# Changing a nanobody against a DUF1330 protein

The target is a bacterial DUF1330 domain-containing protein. Its site combines a helical stretch, including Gly16, Leu19, Ala20 and Ser23, with strand residues such as Arg10 and Ala40 and the Tyr41–Gly42–Arg43 loop.

Target sequence: MASAYIVFVRERSVDGDALAHYSALVPPTFAGRNVNFHVAYGRQEVLEGPKADGVVVLEFESWDEARRWYDSPEYQAAIPVRQGGATFRAILVEGTA

Starting nanobody: DVQLVESGGGLVQPGGSLRLSCAASGRTSSIKATGWFRQAPGKAREFVVAINWNGGTQDAVSLEGRFTISRDNAKNTVYLQINSLRPEDTAVYYCASDTRPVFPFYPTVENFDYWGQGTLVTVSS

Predicted structure:
Amino acid sequence: MASAYIVFVRERSVDGDALAHYSALVPPTFAGRNVNFHVAYGRQEVLEGPKADGVVVLEFESWDEARRWYDSPEYQAAIPVRQGGATFRAILVEGTA
Amino acid sequence: DVQLVESGGGLVQPGGSLRLSCAASGRTSSIKATGWFRQAPGKAREFVVAINWNGGTQDAVSLEGRFTISRDNAKNTVYLQINSLRPEDTAVYYCASDTRPVFPFYPTVENFDYWGQGTLVTVSS
């Protein structure tokens, strides 16, 4: 089974308090799951296209595990808070291995 | 334990620049993030900018990129470069560190365990 990744790109930040609230809601959503952070707001440079305020790349064991996390009640409850703080692109992709 | 000491504050003219330093000592290998906060007279302490262990930075949404953080690992020192200084930038600037295993996606005062004593920046009007 190939690993799966969710790429979050924070594009336009508008409310720091909402982003802070989201930051507190997210860690419990990973409880009992094997999630690897390959990128978490590290050094970045936009080479082409629109400005980005930050990037996160999460690795899950499989596509189904990524879907289960994203669709979990705990994460779904955090999404409106995240969206209140910034616009994001969240893209699920299958890895090559 | 982590100890933090800020330096570099002082009186500056509008439009000028200033570099603040935050020297860390003690269990510095445990630091996951270092941030700068400020407190203007009569106001709450507010987030300015932070740098995490993997070199990524986050700026306060409201400050429009005039504040740049950098790090010198050999000296265990984090710097705050403040450009285009304005009278409203007058505040006590605090350095803070977070040693918890998870770096927050957007830092707040509550995320940080260790604090320096602060350094005063005064921008003349």

All structures and binding effects here are computed rather than measured. Numbering is sequential along each chain, not by an antibody scheme, and residues belong to the nanobody unless marked as the target's. Each mutant is made from, and compared with, the parent sequence, the best design so far.

## G56Y

Gly56, in the CDR2 loop, grazes target Tyr41, Gly42 and Arg43. What does a tyrosine ring do here?

Result: Predicted affinity falls sharply, and no reliable pose emerges. The ring may crowd the target loop.

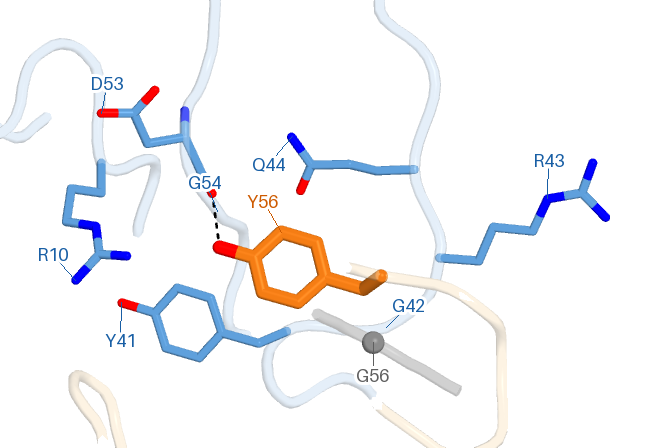
G56Y near target Tyr41, Gly42 and Arg43, with the old residue gray, the new orange and the target blue. These views use one predicted model apiece and draw its polar contacts as dashes; some don't hold up in repeat predictions, and the text doesn't count them.

## G56Q

Does glutamine, slimmer and more flexible than tyrosine, suit the spot where Gly56 skims that loop?

Result: Computed binding goes far down, leaving the pose uncertain. Flexibility apparently cannot offset the added bulk.

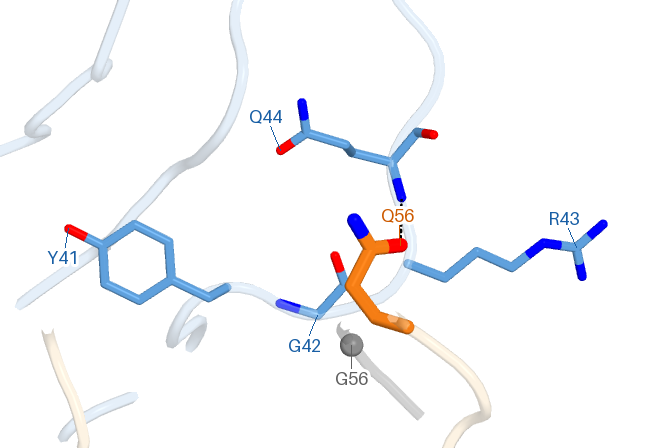
G56Q beside target Tyr41 through Gln44.

## N52S/N54T/Y106L

Asn52 hydrogen-bonds to the backbone of target Ala40 and Tyr41, while Asn54 brushes target residues 40–43. In CDR3, Tyr106 rests against target Gly16, Leu19 and Ala20, its backbone hydrogen-bonded to target Ser23. Can smaller side chains serve?

Result: Predicted affinity decreases greatly, with no dependable pose. Serine may fall short of the target backbone, but no change is isolated.

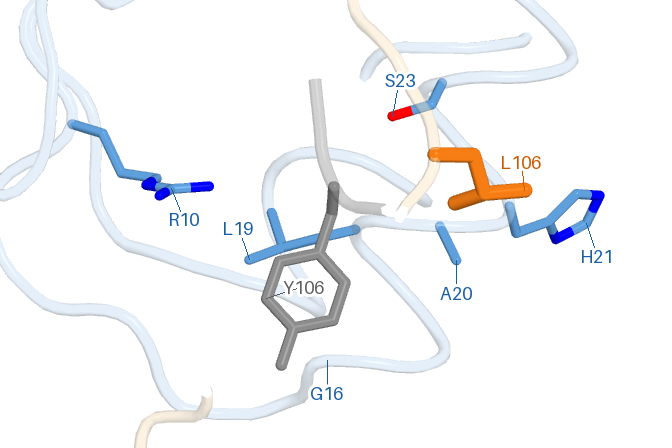
Y106L overlaid on the parent's pose, near target Gly16, Leu19 and Ala20.

## N52Q/G55K/Y106R

This mutant lengthens the hydrogen-bonding Asn52 and puts positive charges at Gly55, which grazes target Arg43, and Tyr106, on the target helix. How does it fare?

Result: Computed binding goes down steeply, and the placement is unclear. Repulsion from target arginines is one possible cause.

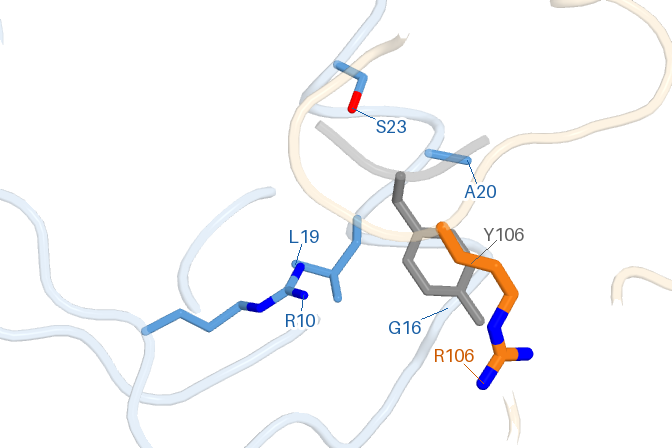
Y106R overlaid on the parent's pose, near target Arg10, Leu19 and Ala20.

## G56A

Alanine adds just a methyl group where Gly56 skims the target loop. Does so little matter?

Result: Predicted affinity falls heavily, without a trustworthy pose. Glycine may be needed for close approach, or for a backbone shape that other residues resist.

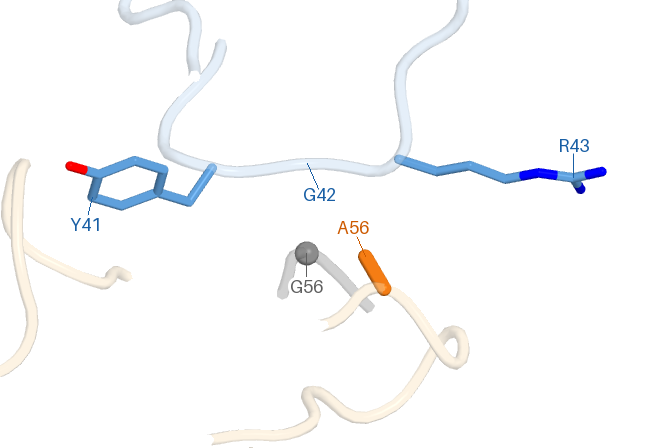
G56A beside target Tyr41, Gly42 and Arg43.

## G56D/P104A

Gly56 lies by target Arg43, and Pro104 in CDR3 just reaches target Ser23. What follows from an acid at the first and alanine at the second?

Result: Computed binding goes far down. No reliable pose supports a salt bridge, and losing Gly56 could suffice to explain the drop.

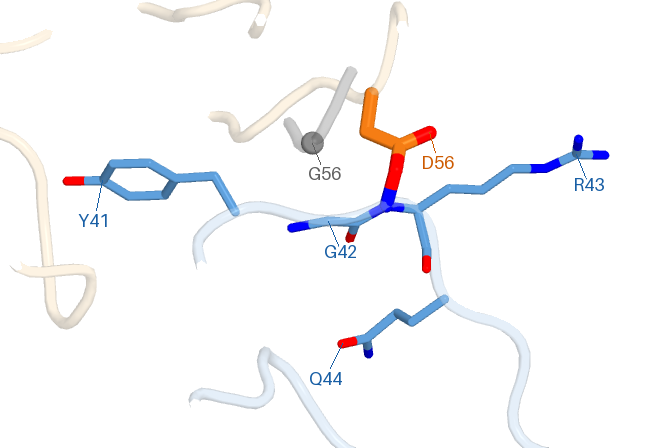
G56D beside target Tyr41 through Gln44.

## V102A/F105L/T108W

In CDR3, Val102 has no stable target contact, Phe105 lies against target Tyr22, Val26 and Tyr41, and Thr108 meets target Ala20. What if the first two shrink and the third grows?

Result: Predicted affinity decreases sharply, and the pose is unresolved. Tryptophan might crowd the helix, though the effects cannot be separated.

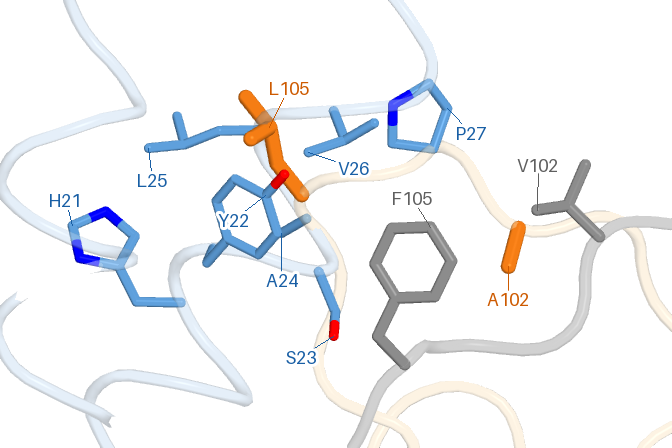
F105L and V102A overlaid on the parent's pose, near target Tyr22, Ser23 and Val26.

## N54D/F103P/P104I

Asn54 brushes the target loop, Phe103 has no lasting target contact, and Pro104 grazes target Ser23. What comes of adding an acid and shifting the proline?

Result: Predicted affinity rises, making this the parent sequence. Asp54 sits against target Gly42, Pro103 meets target Phe37 and Ala40, and Ile104 brushes target Tyr41, while Phe105 loses target Tyr22. New nonpolar packing and an acid near target Arg43 may both contribute.

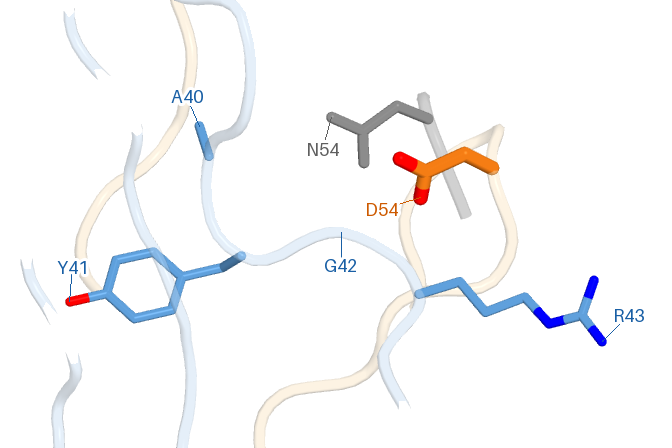
N54D beside target Ala40 through Arg43.

## W53D

Trp53 in CDR2 makes no consistent contact with the target. Does aspartate there make a difference?

Result: Computed binding goes up, and the change is kept. Asp53 also lacks steady contacts, so these do not explain the gain.

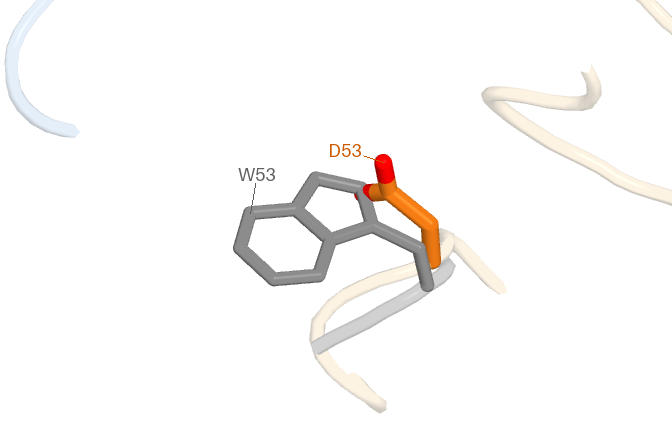
W53D, with no target residue close enough to draw.

## D54Y/G55E/G56Q

Asp54 rests on target Gly42, while Gly55 and Gly56 skim the same loop. How do three larger residues fare?

Result: Predicted affinity falls steeply, with no credible pose. G56Q, already costly alone, may be enough to cause this.

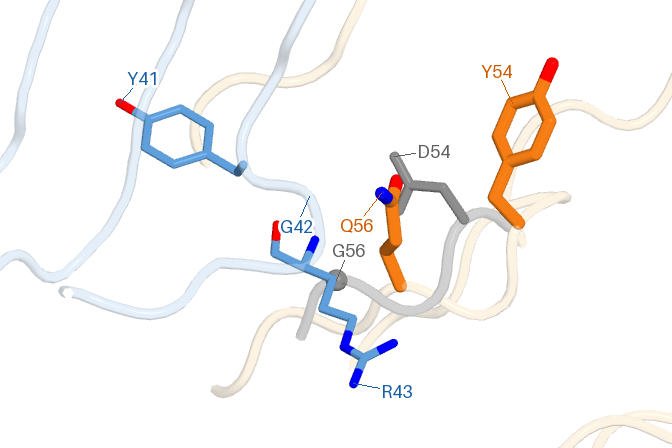
G56Q and D54Y near target Tyr41, Gly42 and Arg43.

## G55S/T57I/Y106R

Gly55 and Thr57 lightly touch target Arg43 and Tyr41, respectively, and Tyr106 covers the target helix. Do serine, isoleucine and arginine suit these places?

Result: Computed binding goes down greatly, and the new contacts are uncertain. Arginine may suit the largely nonpolar helix patch poorly, though it is not tested alone here.

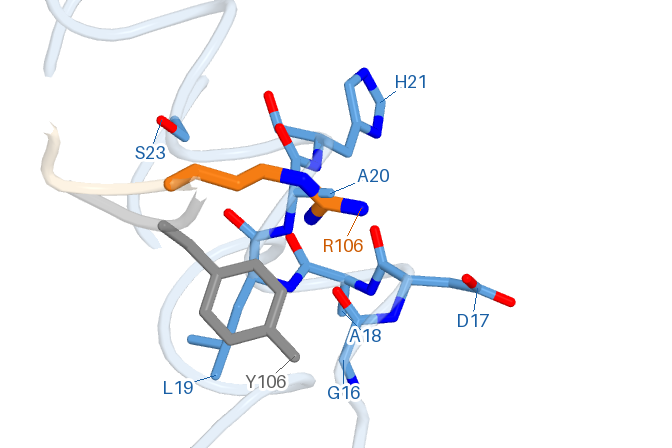
Y106R overlaid on the parent's pose, near target Gly16, Leu19 and Ala20.

## A33E/F105L

Ala33 in CDR1 has no stable target contact, while Phe105 now contacts target Ser23, Val26, Phe30, Phe37, Tyr41 and Val56. What do glutamate and leucine bring?

Result: Predicted affinity increases, and both changes join the parent sequence. Leu105 keeps target Ser23, Val26, Phe37 and Tyr41, while Glu33 finds no steady partner. Asp54 gains a backbone-to-backbone hydrogen bond with target Arg43, and Gln58 stops packing against target Tyr41. The interface may settle differently, but neither change can take sole credit.

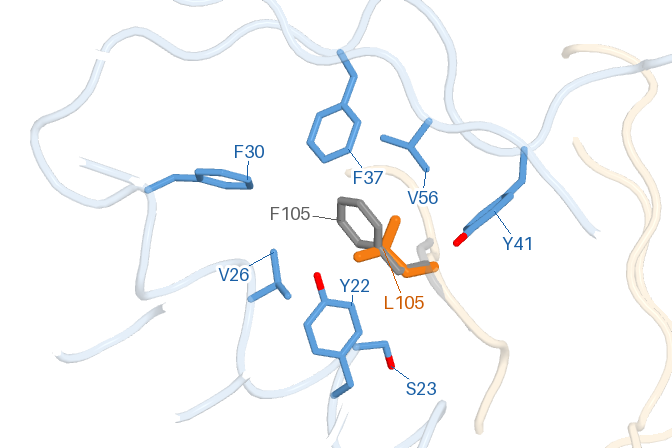
F105L among target Ser23, Val26, Phe37 and Tyr41.

## G56V

Gly56 still skims the target loop in the updated parent sequence. Is there room for valine?

Result: Computed binding goes far down, with no convincing pose. This again suggests a need for glycine's size or backbone freedom.

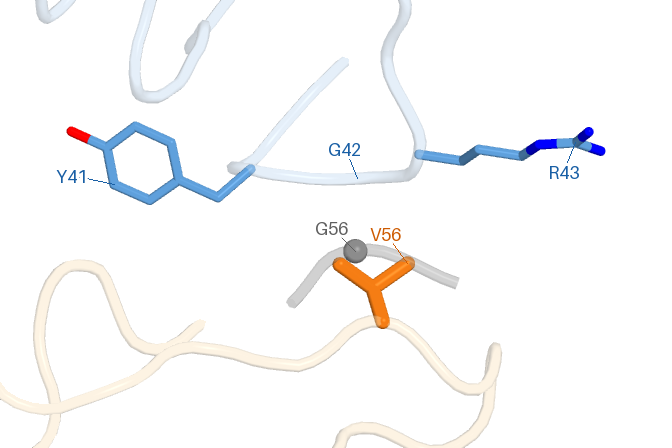
G56V beside target Tyr41, Gly42 and Arg43.

## G56Y/Q58R/T108L

Gly56 borders the target loop, Gln58 in CDR2 hydrogen-bonds to target Arg10, and Thr108 meets target Ala20. What happens when all three grow?

Result: Predicted affinity decreases greatly, leaving the placement in doubt. Beyond the likely cost of losing glycine, Arg58 may repel target Arg10.

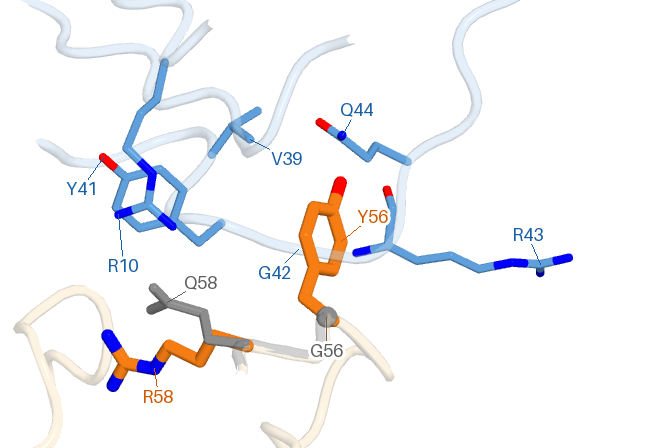
Q58R and G56Y overlaid on the parent's pose, near target Arg10, Tyr41 and Arg43.

## G55S/Y106W

Gly55 brushes target Gly42 and Arg43, and Tyr106 lies on target Gly16, Leu19 and Ala20. How do serine and a broader ring compare?

Result: Predicted affinity falls sharply. Ser55 presses against target Arg43. Trp106 keeps the helix packing, reaches target Arg10 and hydrogen-bonds to the backbone of target Gly16, but the bond to target Ser23 disappears, and framework Val61 loses target Gly16. These losses, or strain at position 55, may outweigh the new contacts.

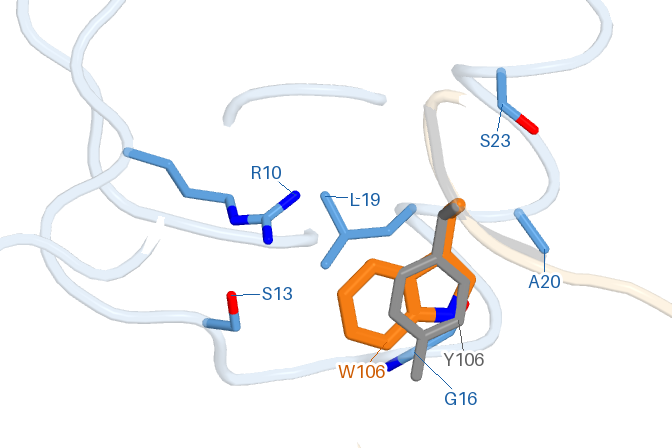
Y106W among target Arg10, Gly16, Leu19 and Ala20.

## G56F/Y106L

What if Gly56, beside the target loop, gains a ring while Tyr106, on the target helix, gives one up?

Result: Computed binding goes down heavily, without a settled pose. Replacing Gly56 probably contributes, which obscures leucine's own effect.

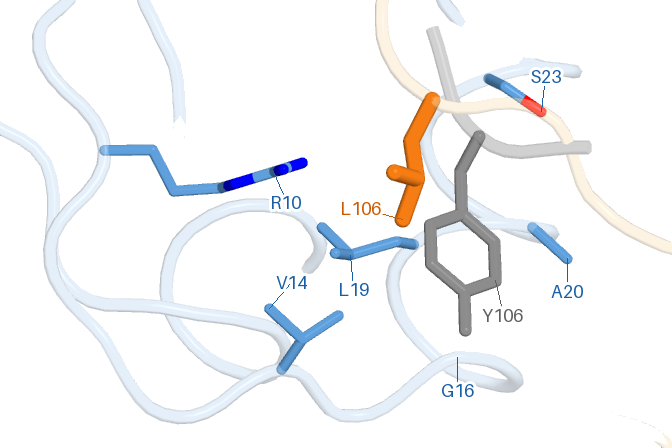
Y106L near target Gly16, Leu19 and Ala20.

## Y106R

Tyr106 packs against target Gly16, Leu19 and Ala20 and bonds through its backbone to target Ser23. What does arginine do by itself?

Result: Predicted affinity decreases steeply, and no reliable pose is found. A flexible, positive side chain is probably a poor substitute for a flat ring on this nonpolar patch near target Arg10.

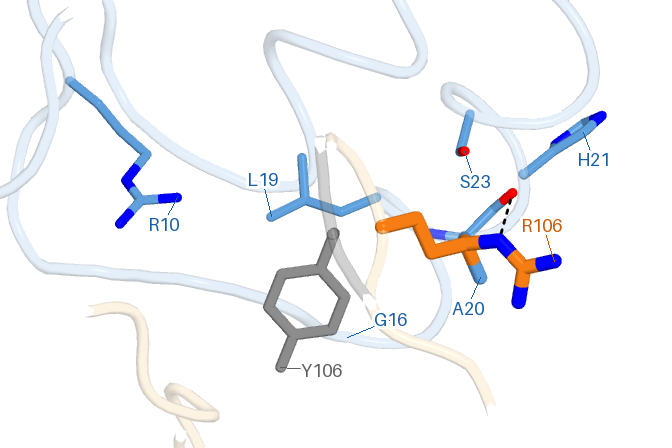
Y106R near target Arg10, Gly16, Leu19 and Ala20.

## What the predictions favor

The best design carries A33E/W53D/N54D/F103P/P104I/F105L. Its predicted affinity is far above that of the start, and its interface is modelled with confidence.

Final sequence: DVQLVESGGGLVQPGGSLRLSCAASGRTSSIKETGWFRQAPGKAREFVVAINDDGGTQDAVSLEGRFTISRDNAKNTVYLQINSLRPEDTAVYYCASDTRPVPILYPTVENFDYWGQGTLVTVSS

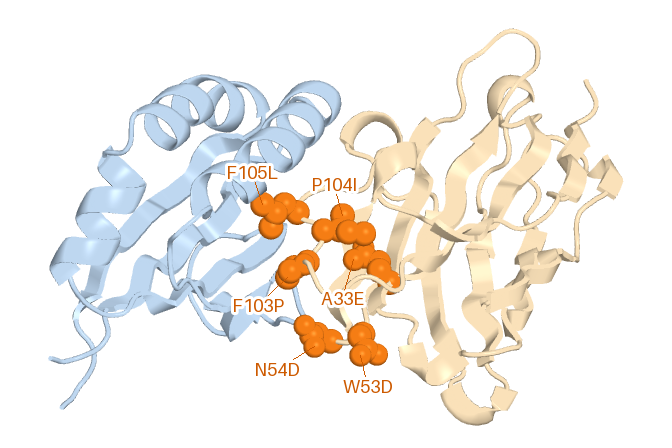
The final complex, with the target pale blue, the nanobody pale orange and side chains that differ from the start as orange spheres.

Along target residues 40–43, the predictions favor a compact, polar CDR2 that bonds to the backbone through Asn52 and Asp54, with glycine at 56. Gln58 supplies a neutral hydrogen-bonding partner for target Arg10, and aspartate is preferred to tryptophan at 53 despite making no steady contact.

Elsewhere they favor mostly nonpolar packing: Pro103 on target Phe37 and Ala40, Leu105 among target Val26, Phe37 and Tyr41, and the Tyr106 ring on the helix. Thr108 on target Ala20 and Val61 on target Ser13, Val14 and Gly16 complete the interface.

The clearest things to avoid are a side chain at 56, even a methyl, and arginine at 106. Replacing Asn52, Gly55, Gln58 or Thr108, or putting leucine or tryptophan at 106, also accompanies large falls in predicted affinity, but that evidence comes only from combined changes.